# Nanobody variants against methylated-DNA--protein-cysteine methyltransferase

Our target is methylated-DNA--protein-cysteine methyltransferase from Thermoprotei: MDEEILYDVLEFIPMGYVTTYKALGKFLGINQRKVAYLLKNNKNPIIVPCHRVVMSNGELGGYTPYGKNFKKSLLESEGVKIVNGKVDKKCIIEDLSLLEKFY

Our starting nanobody, numbered sequentially along its chain, is: QVQLVESGGGLVQAGGSLRLSCAASGRTLIFNLVGWYRQAPGKQRELVAAISIFGGTEYGDFVKGRFTISRGNAKNTVYLQMNSLSVEDTAVYYCAALRMTKKRPRSTEIESMDYWGQGTQVTVSS

Here is the predicted structure of the unmutated complex.
């Protein structure tokens, strides 16, 4: 239930952007550690872009089972700028209400 | 399994105000779009107001600033504040919702809605 809703919301994060565990937690009304747990269990990483979720400070965090280096490469192929191991703030959607402009 | 429940309807004098509420019961769902529609006897159901999960709003032309749609903190409760009511606003008011999905564009078309409430009567007396 929380998992299905989380995955649905993630599909709205556009290529070239990321959001954060904190932003998703605030939006869904759940703890950001639960967000991380639910994302770790994602069975459809091709469709559900859990690689587009990073830490609030821009650090990538983990990407089970593929690893952080693969996450970095995938994000960069999508046009996300990563400088000194952190996602450029311009690519980070910290308030999900901002998604309205894309849809 | 999901039920939308409208409340806040009733009888009000012209010039008065009502606040309608729509809440989901059953499983917790977050909707891409929630809308209010109305149907007067002998007329087609028509859009009153809609709000997206991300905050965008749309109003029917006849609203003319009199009504305001808003979303509660829980994301699954939507309100319609109706001010300056006239007898022409008398109708059954329905809440409707569109699921979160990227497979379909967001739309306020009646045929696109996934869930409908049973409606609440609003009657405006002169």
């Amino acid at each position: 239930m929380d998992e299905e809703i989380l995955y649905d919301v993630l599909e709205f994060i556009p290529m070239g952007y990321v959001t954060t565990y904190k932003a998703l937690g605030k939006f869904l009304g759940i703890n950001q550690r639960k967000v991380a747990y639910l994302l770790k269990n994602n069975k459809n990483p091709i469709i559900v872009p859990c690689h587009r979720v990073v830490m609030s400070n821009g650090e990538l965090g983990g990407y089970t089972p593929y690893g952080k280096n693969f996450k970095k490469s995938l994000l960069e192929s999508e046009g996300v700028k990563i400088v000194n191991g952190k996602v450029d703030k311009k690519c980070i959607i910290e308030d999900l209400s901002l998604l309205e402009k894309f849809y | 399994q999901v039920q939308l429940v409208e409340s806040g309807g009733g009888l009000v004098q012209a010039g008065g105000s009502l606040r309608l509420s729509c809440a989901a019961s059953g499983r917790t769902l977050i909707f891409n779009l929630v809308g209010w529609y109305r149907q007067a006897p002998g007329k087609q159901r028509e859009l009153v107001a809609a709000i997206s999960i991300f905050g965008g709003t749309e109003y029917g032309d006849f609203v003319k600033g009199r009504f305001t749609i808003s979303r509660g903190n829980a994301k699954n409760t939507v309100y319609l504040q109706m001010n300056s009511l006239s007898v022409e606003d008398t109708a059954v008011y329905y809440c409707a919702a569109l699921r979160m999905t990227k497979k379909r564009p967001r739309s306020t078309e009646i045929e696109s809605m996934d869930y409908w409430g049973q409606g609440t009567q609003v009657t405006v007396s002169s």

All structures and effects here come from computational prediction, and none is confirmed by experiment.

## G56N

With the starting nanobody as our baseline, we put asparagine in place of G56, a CDR2 residue that just grazes target E100. The predicted effect is negative. The variant has no reliable pose to inspect, but a side chain may be hard to fit this close to the target.

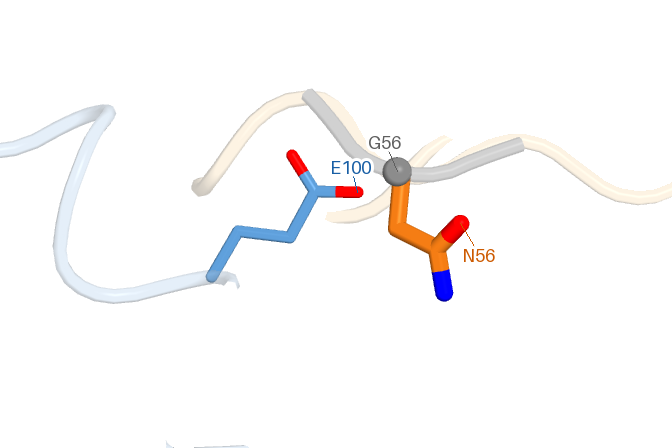
G56N is shown near target E100, with the old residue in gray, the new one in orange and the target in blue. Dashes in these pictures mark polar contacts in a single prediction; the text goes by what most predictions agree on, which may be fewer bonds.

## N32V and F54K

In CDR1, N32 brushes target F12 and becomes valine. In CDR2, F54 rests against target F12, F27, S97, L99 and E100 and becomes lysine. The modelled interface deteriorates sharply, leaving no trustworthy pose. A charge in that largely hydrophobic pocket is a plausible cause, though the two mutations are not separated.

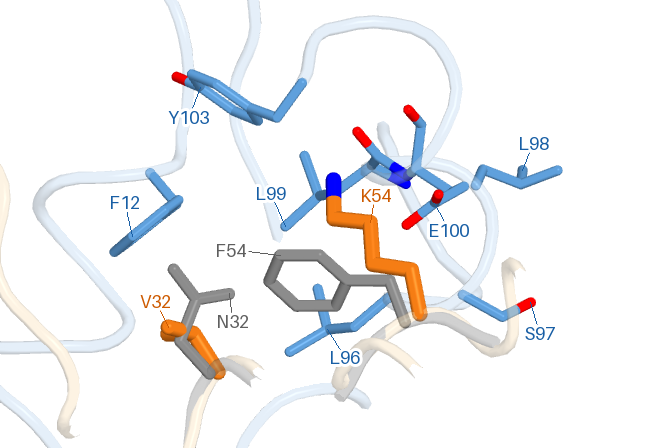
F54K and N32V are overlaid on the baseline pose, with target residues including F12, L99 and E100.

## L29I and I53Y

Binder L29, in CDR1, has no consistent target contact, while I53, in CDR2, lies against target F27. We change them to isoleucine and tyrosine. This design is a much poorer predicted binder, and its placement is uncertain. Tyrosine may be too bulky beside target F27, or the new isoleucine may disturb CDR1.

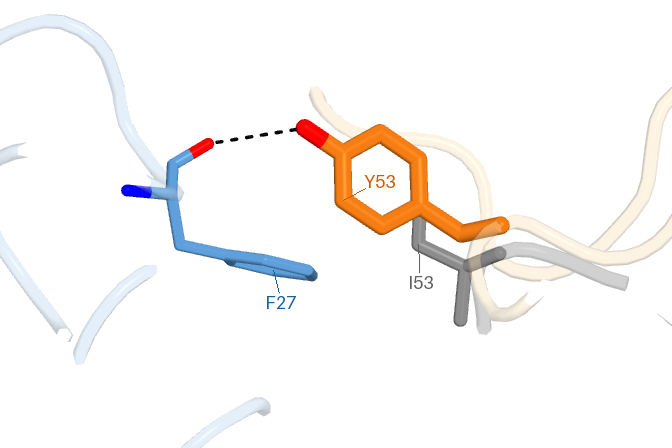
I53Y is shown beside target F27.

## F54H

Now binder F54 changes alone, to histidine, in the pocket around target F12, F27 and L99. The mutation is predicted to destabilize the complex severely. No dependable pose emerges, but a ring alone seems insufficient: histidine is smaller and more polar, and probably matches these nonpolar side chains poorly.

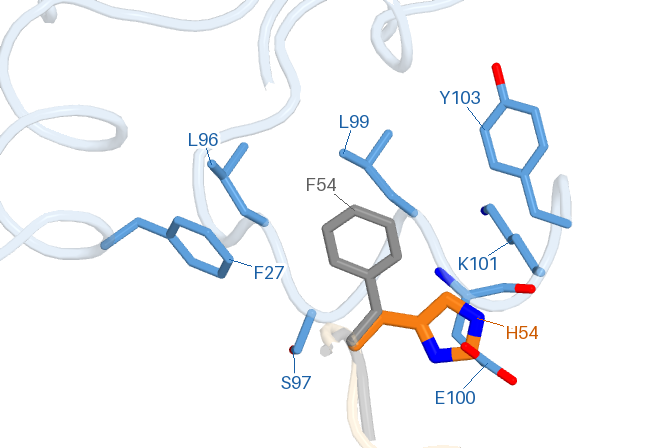
F54H is placed on the baseline pose among target residues including F27, L99 and E100.

## R106G

In CDR3, R106 forms a salt bridge with target E100 and a hydrogen bond to the backbone of target Y103. With glycine here, the modelled interaction gets weaker. The new pose is unresolved, but glycine can supply neither side-chain interaction, and it may also loosen the loop.

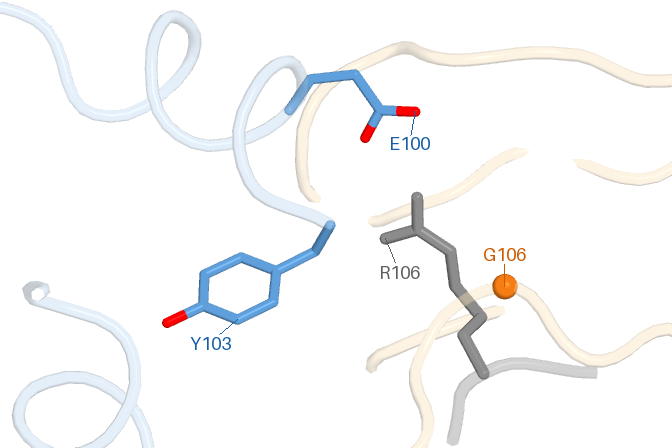
R106G is overlaid on the baseline pose beside target E100 and Y103.

## N32S and F54P

Serine replaces binder N32, at the edge of target F12, and proline replaces binder F54 in its pocket. The predicted effect is strongly negative, with no clear binding arrangement. Proline lacks the reach of a phenyl ring and restricts the backbone, which could explain the result, although serine may contribute.

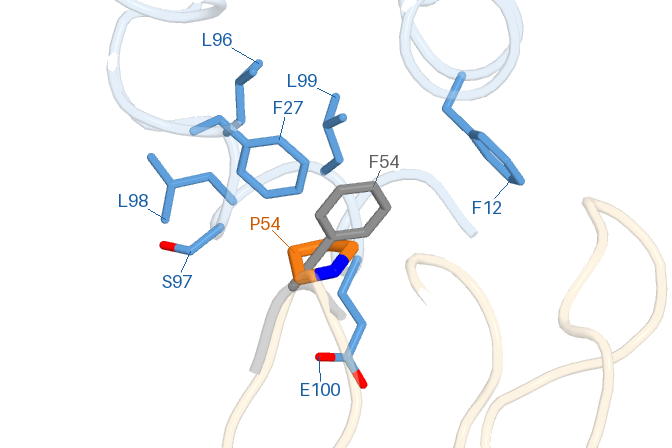
F54P is shown with target residues including F12, F27 and L99.

## F54D and G56I

Both mutations are in CDR2: aspartate for the pocket residue F54, and isoleucine for G56, which skims target E100. The modelled interface deteriorates greatly, and we cannot assign new contacts. Aspartate could repel target E100, and isoleucine could crowd it. Either or both may be responsible.

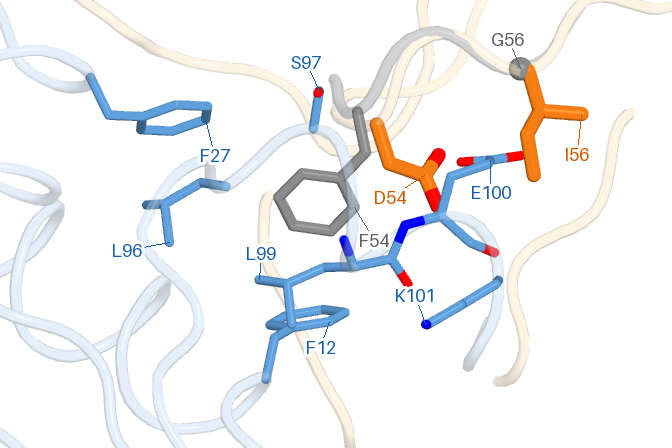
F54D and G56I are placed on the baseline pose, with target residues including F12, F27 and E100.

## F54V

Here valine takes the place of binder F54, between target F12, F27 and L99. The modelled interaction gets much weaker, and the pose is too uncertain to read. Valine is nonpolar, so hydrophobicity alone does not seem to be enough. Its short side chain probably cannot span the pocket.

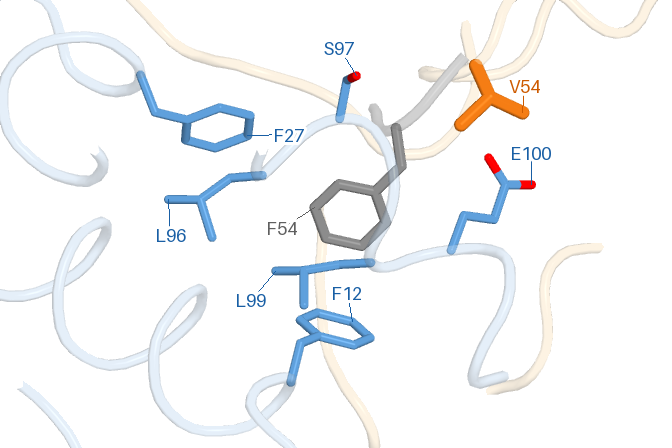
F54V is shown among target residues including F12, F27, L99 and E100.

## I53P

Binder I53, which leans on target F27, becomes proline. The modelled interface improves, and this design becomes the baseline.

The proline itself only grazes target F27, but the contacts around it shift. In CDR1, I30 now meets target F27, and F31 meets target D8 and V9, while binder M100 loses its contact with D8. The benefit therefore looks indirect: a more compact residue at 53 may let CDR1 settle against the target's helices.

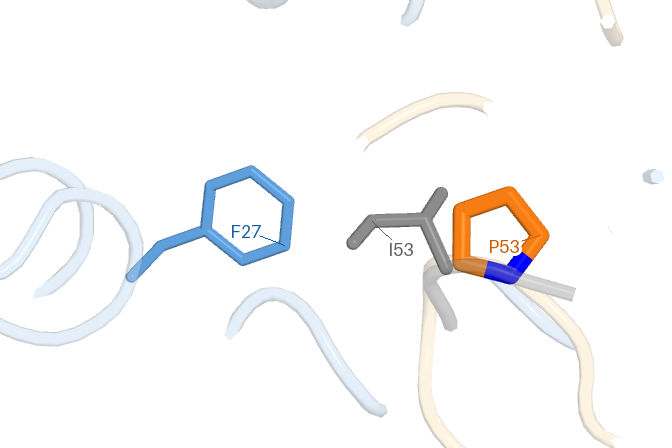
I53P is shown beside target F27.

## S52Y and F54S

In CDR2, S52 hydrogen-bonds to target E100 and becomes tyrosine, while F54, still among target F12, F27 and L99, becomes serine. Compared with the I53P baseline, this is a far poorer predicted binder, with no settled placement. Serine at 54 would leave much of the pocket empty, and tyrosine at 52 is probably too long to keep the original hydrogen bond. We cannot divide the loss between them.

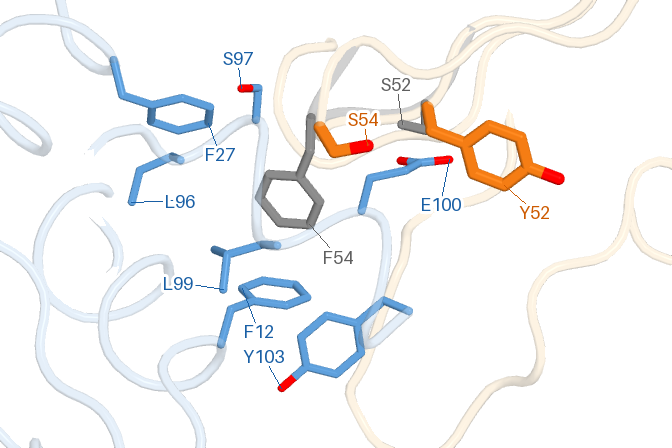
F54S and S52Y are overlaid on the baseline pose, with target residues including F12, F27 and E100.

## F54V with proline at 53

We again put valine in place of binder F54, which contacts target F12, F27, S97, L99 and E100, now with proline as its neighbor. The predicted effect is strongly negative, and the new contacts are unknown. Seeing this with either isoleucine or proline at 53 suggests that the problem lies in valine's own size and shape.

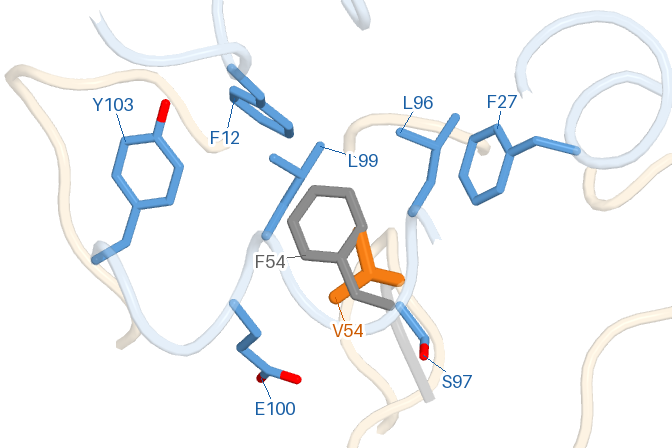
F54V is shown with target residues including F12, F27, L99 and Y103.

## P53N and F54D

Binder P53, in light contact with target F27, becomes asparagine, and binder F54, in the adjacent pocket, becomes aspartate. Together they are predicted to destabilize the complex greatly. We have no reliable structure, but burying a carboxylate among nonpolar residues and next to target E100 is likely to be costly. Removing the proline may add to that cost.

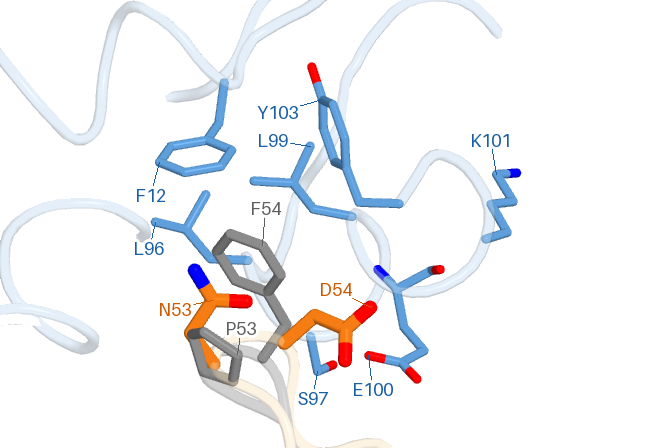
F54D and P53N are placed on the baseline pose near target residues including F12, L99 and E100.

## R106I

In this baseline, binder R106 still makes its salt bridge with target E100. We replace it with isoleucine. The modelled interaction gets far weaker, and the arrangement of the complex becomes unclear. Isoleucine brings bulk that glycine lacks, but neither has a positive charge. The loss of the pairing with target E100 is the simplest explanation that covers both mutations.

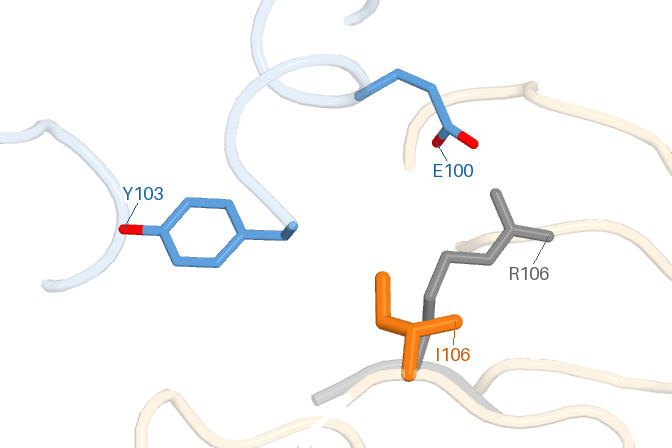
R106I is overlaid on the baseline pose next to target E100 and Y103.

## P53V and K102P

In CDR2, P53 skims target F27 and becomes valine. In CDR3, K102 has only glancing contact with target E11, F12 and Y103 in this baseline, and it becomes proline. The result is a better predicted binder, so both mutations go into the baseline.

Binder V53 touches target F27 as lightly as proline does, whereas P102 sits snugly against target E11, F12 and Y103. A compact, rigid ring may suit those two aromatic side chains better than a flexible, charged lysine. The contacts point toward position 102, but with two simultaneous mutations we cannot credit it alone.

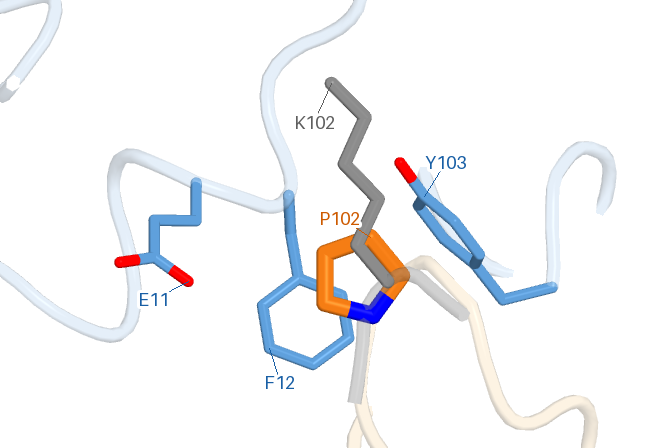
K102P is shown with target E11, F12 and Y103.

## V53L and F54Y

Leucine replaces binder V53, at the fringe of target F27. Tyrosine replaces binder F54, which now lies against target F12, F27, L96, L99, E100 and Y103. The modelled interface deteriorates sharply, and no credible pose remains. Tyrosine adds only a hydroxyl group, but an enclosed pocket may offer it neither room nor a hydrogen-bond partner. The larger residue at 53 could also be at fault.

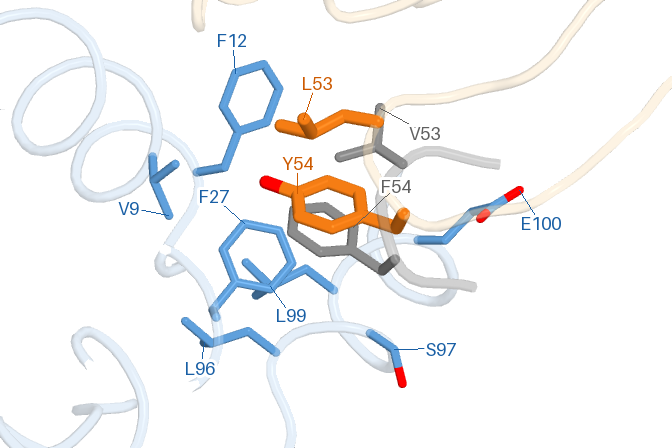
F54Y and V53L are shown among target residues including V9, F12, F27 and L99.

## P102I

Binder P102, resting on target E11, F12 and Y103, changes alone to isoleucine. The predicted effect is negative, so the baseline keeps its proline.

Isoleucine still reaches target F12 and Y103 but loses E11. Farther away, binder I30 loses target F27, binder F54 loses target L96, and the backbone of binder G56 loses a hydrogen bond to target E100. There are gains too, as binder R27 forms a salt bridge with target D2 and binder V53 closes in on target F27, but they apparently do not compensate. Such widespread changes suggest that proline helps set how the whole nanobody sits.

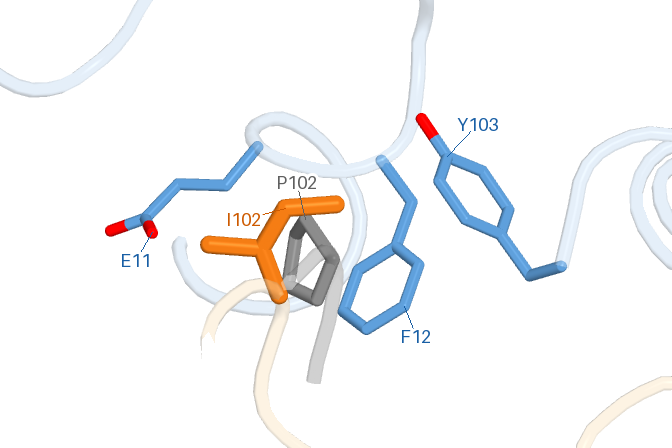
P102I is shown beside target E11, F12 and Y103.

## F31L

In CDR1, F31 lies along a target helix, touching I5, D8, V9 and F12. We change it to leucine. The mutation is predicted to stabilize the complex, and it joins the baseline.

Leucine keeps the contacts with target I5, D8 and V9 and gives up F12, while the neighboring binder I30 gains target L28. A smaller nonpolar side chain may let CDR1 fit more closely overall. To judge a mutation, then, we need to look at its neighbors' contacts as well as its own.

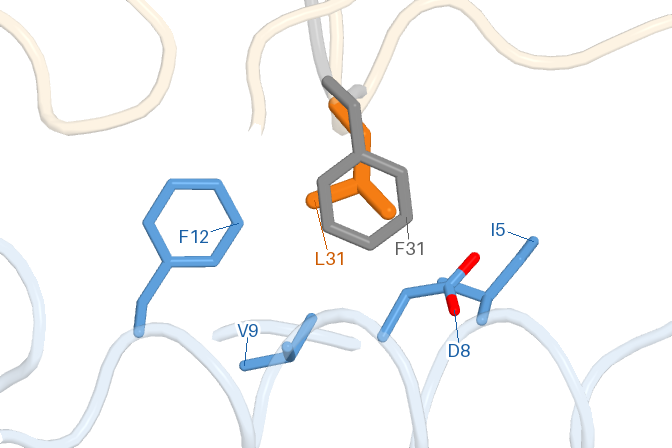
F31L is shown against target I5, D8, V9 and F12.

## F54I

Isoleucine now replaces binder F54, which is surrounded by target F12, F27, L96, L99, E100 and Y103. Against the baseline carrying F31L, the modelled interaction gets much weaker, and we cannot place the variant with confidence. Isoleucine is larger than valine, but it also branches close to the backbone and probably cannot fill the space of a broad, flat ring.

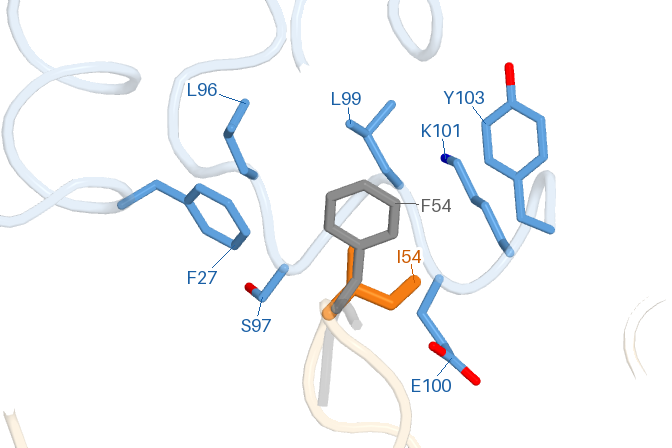
F54I is placed on the baseline pose among target residues including F27, L96, L99 and Y103.

## F54S

Binder F54, in that same pocket, becomes serine, this time with S52 left in place. This design is a far poorer predicted binder and has no well-defined pose. A small polar side chain presumably forfeits most of the ring's nonpolar contact. In this baseline, serine at 54 is enough for a large predicted loss without S52Y.

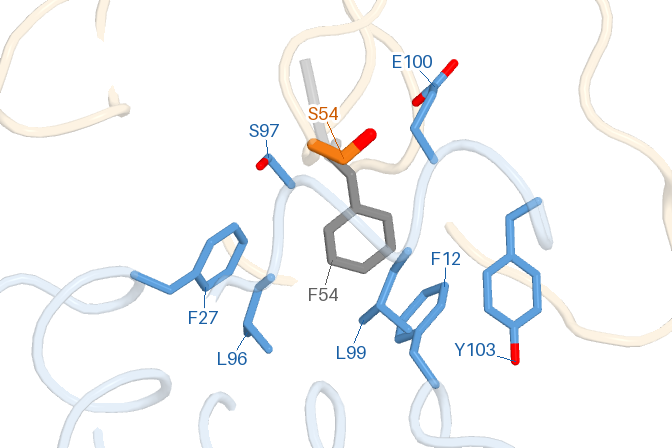
F54S is overlaid on the baseline pose, with target residues including F12, F27, L99 and Y103.

## F31L, I53V and K102P together

The best design in the series differs from the start by F31L, I53V and K102P, with position 53 passing through proline on the way. Its sequence is: QVQLVESGGGLVQAGGSLRLSCAASGRTLILNLVGWYRQAPGKQRELVAAISVFGGTEYGDFVKGRFTISRGNAKNTVYLQMNSLSVEDTAVYYCAALRMTPKRPRSTEIESMDYWGQGTQVTVSS

It is a far better predicted binder than the starting nanobody, and its interface is modelled with confidence.

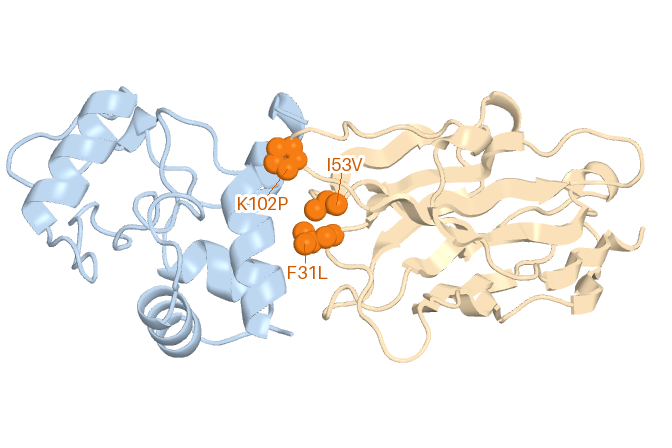
The whole complex is shown with the target in pale blue, the nanobody in pale orange, and the side chains of F31L, I53V and K102P as orange spheres.

So what does this target want from a binder? Above all, the predictions favor phenylalanine at binder position 54, in the pocket formed by target F12, F27, L96, L99, E100 and Y103. Histidine, valine, isoleucine and serine each cause a large predicted loss on their own. Designs with lysine, aspartate, proline or tyrosine there also fare very poorly, although each carries a second mutation.

Around that pocket, the predictions favor modestly sized nonpolar side chains. Binder I30 covers target I5, F27 and L28, binder L31 covers target I5, D8 and V9, and binder P102 covers target E11, F12 and Y103. Binder T28 and the framework residue K75 add contacts with target I5 and F27, respectively, though neither is varied here. Position 53 makes little contact and seems to suit a compact residue such as valine or proline.

The target's acidic residues call for polar partners. Target E100 takes a salt bridge from binder R106 and hydrogen bonds from binder S52 and the backbone of G56, while target D8 pairs with binder R99. The predictions therefore favor keeping that network, and they argue against removing the charge at 106, adding a side chain at 56 or, most of all, replacing the phenylalanine at 54.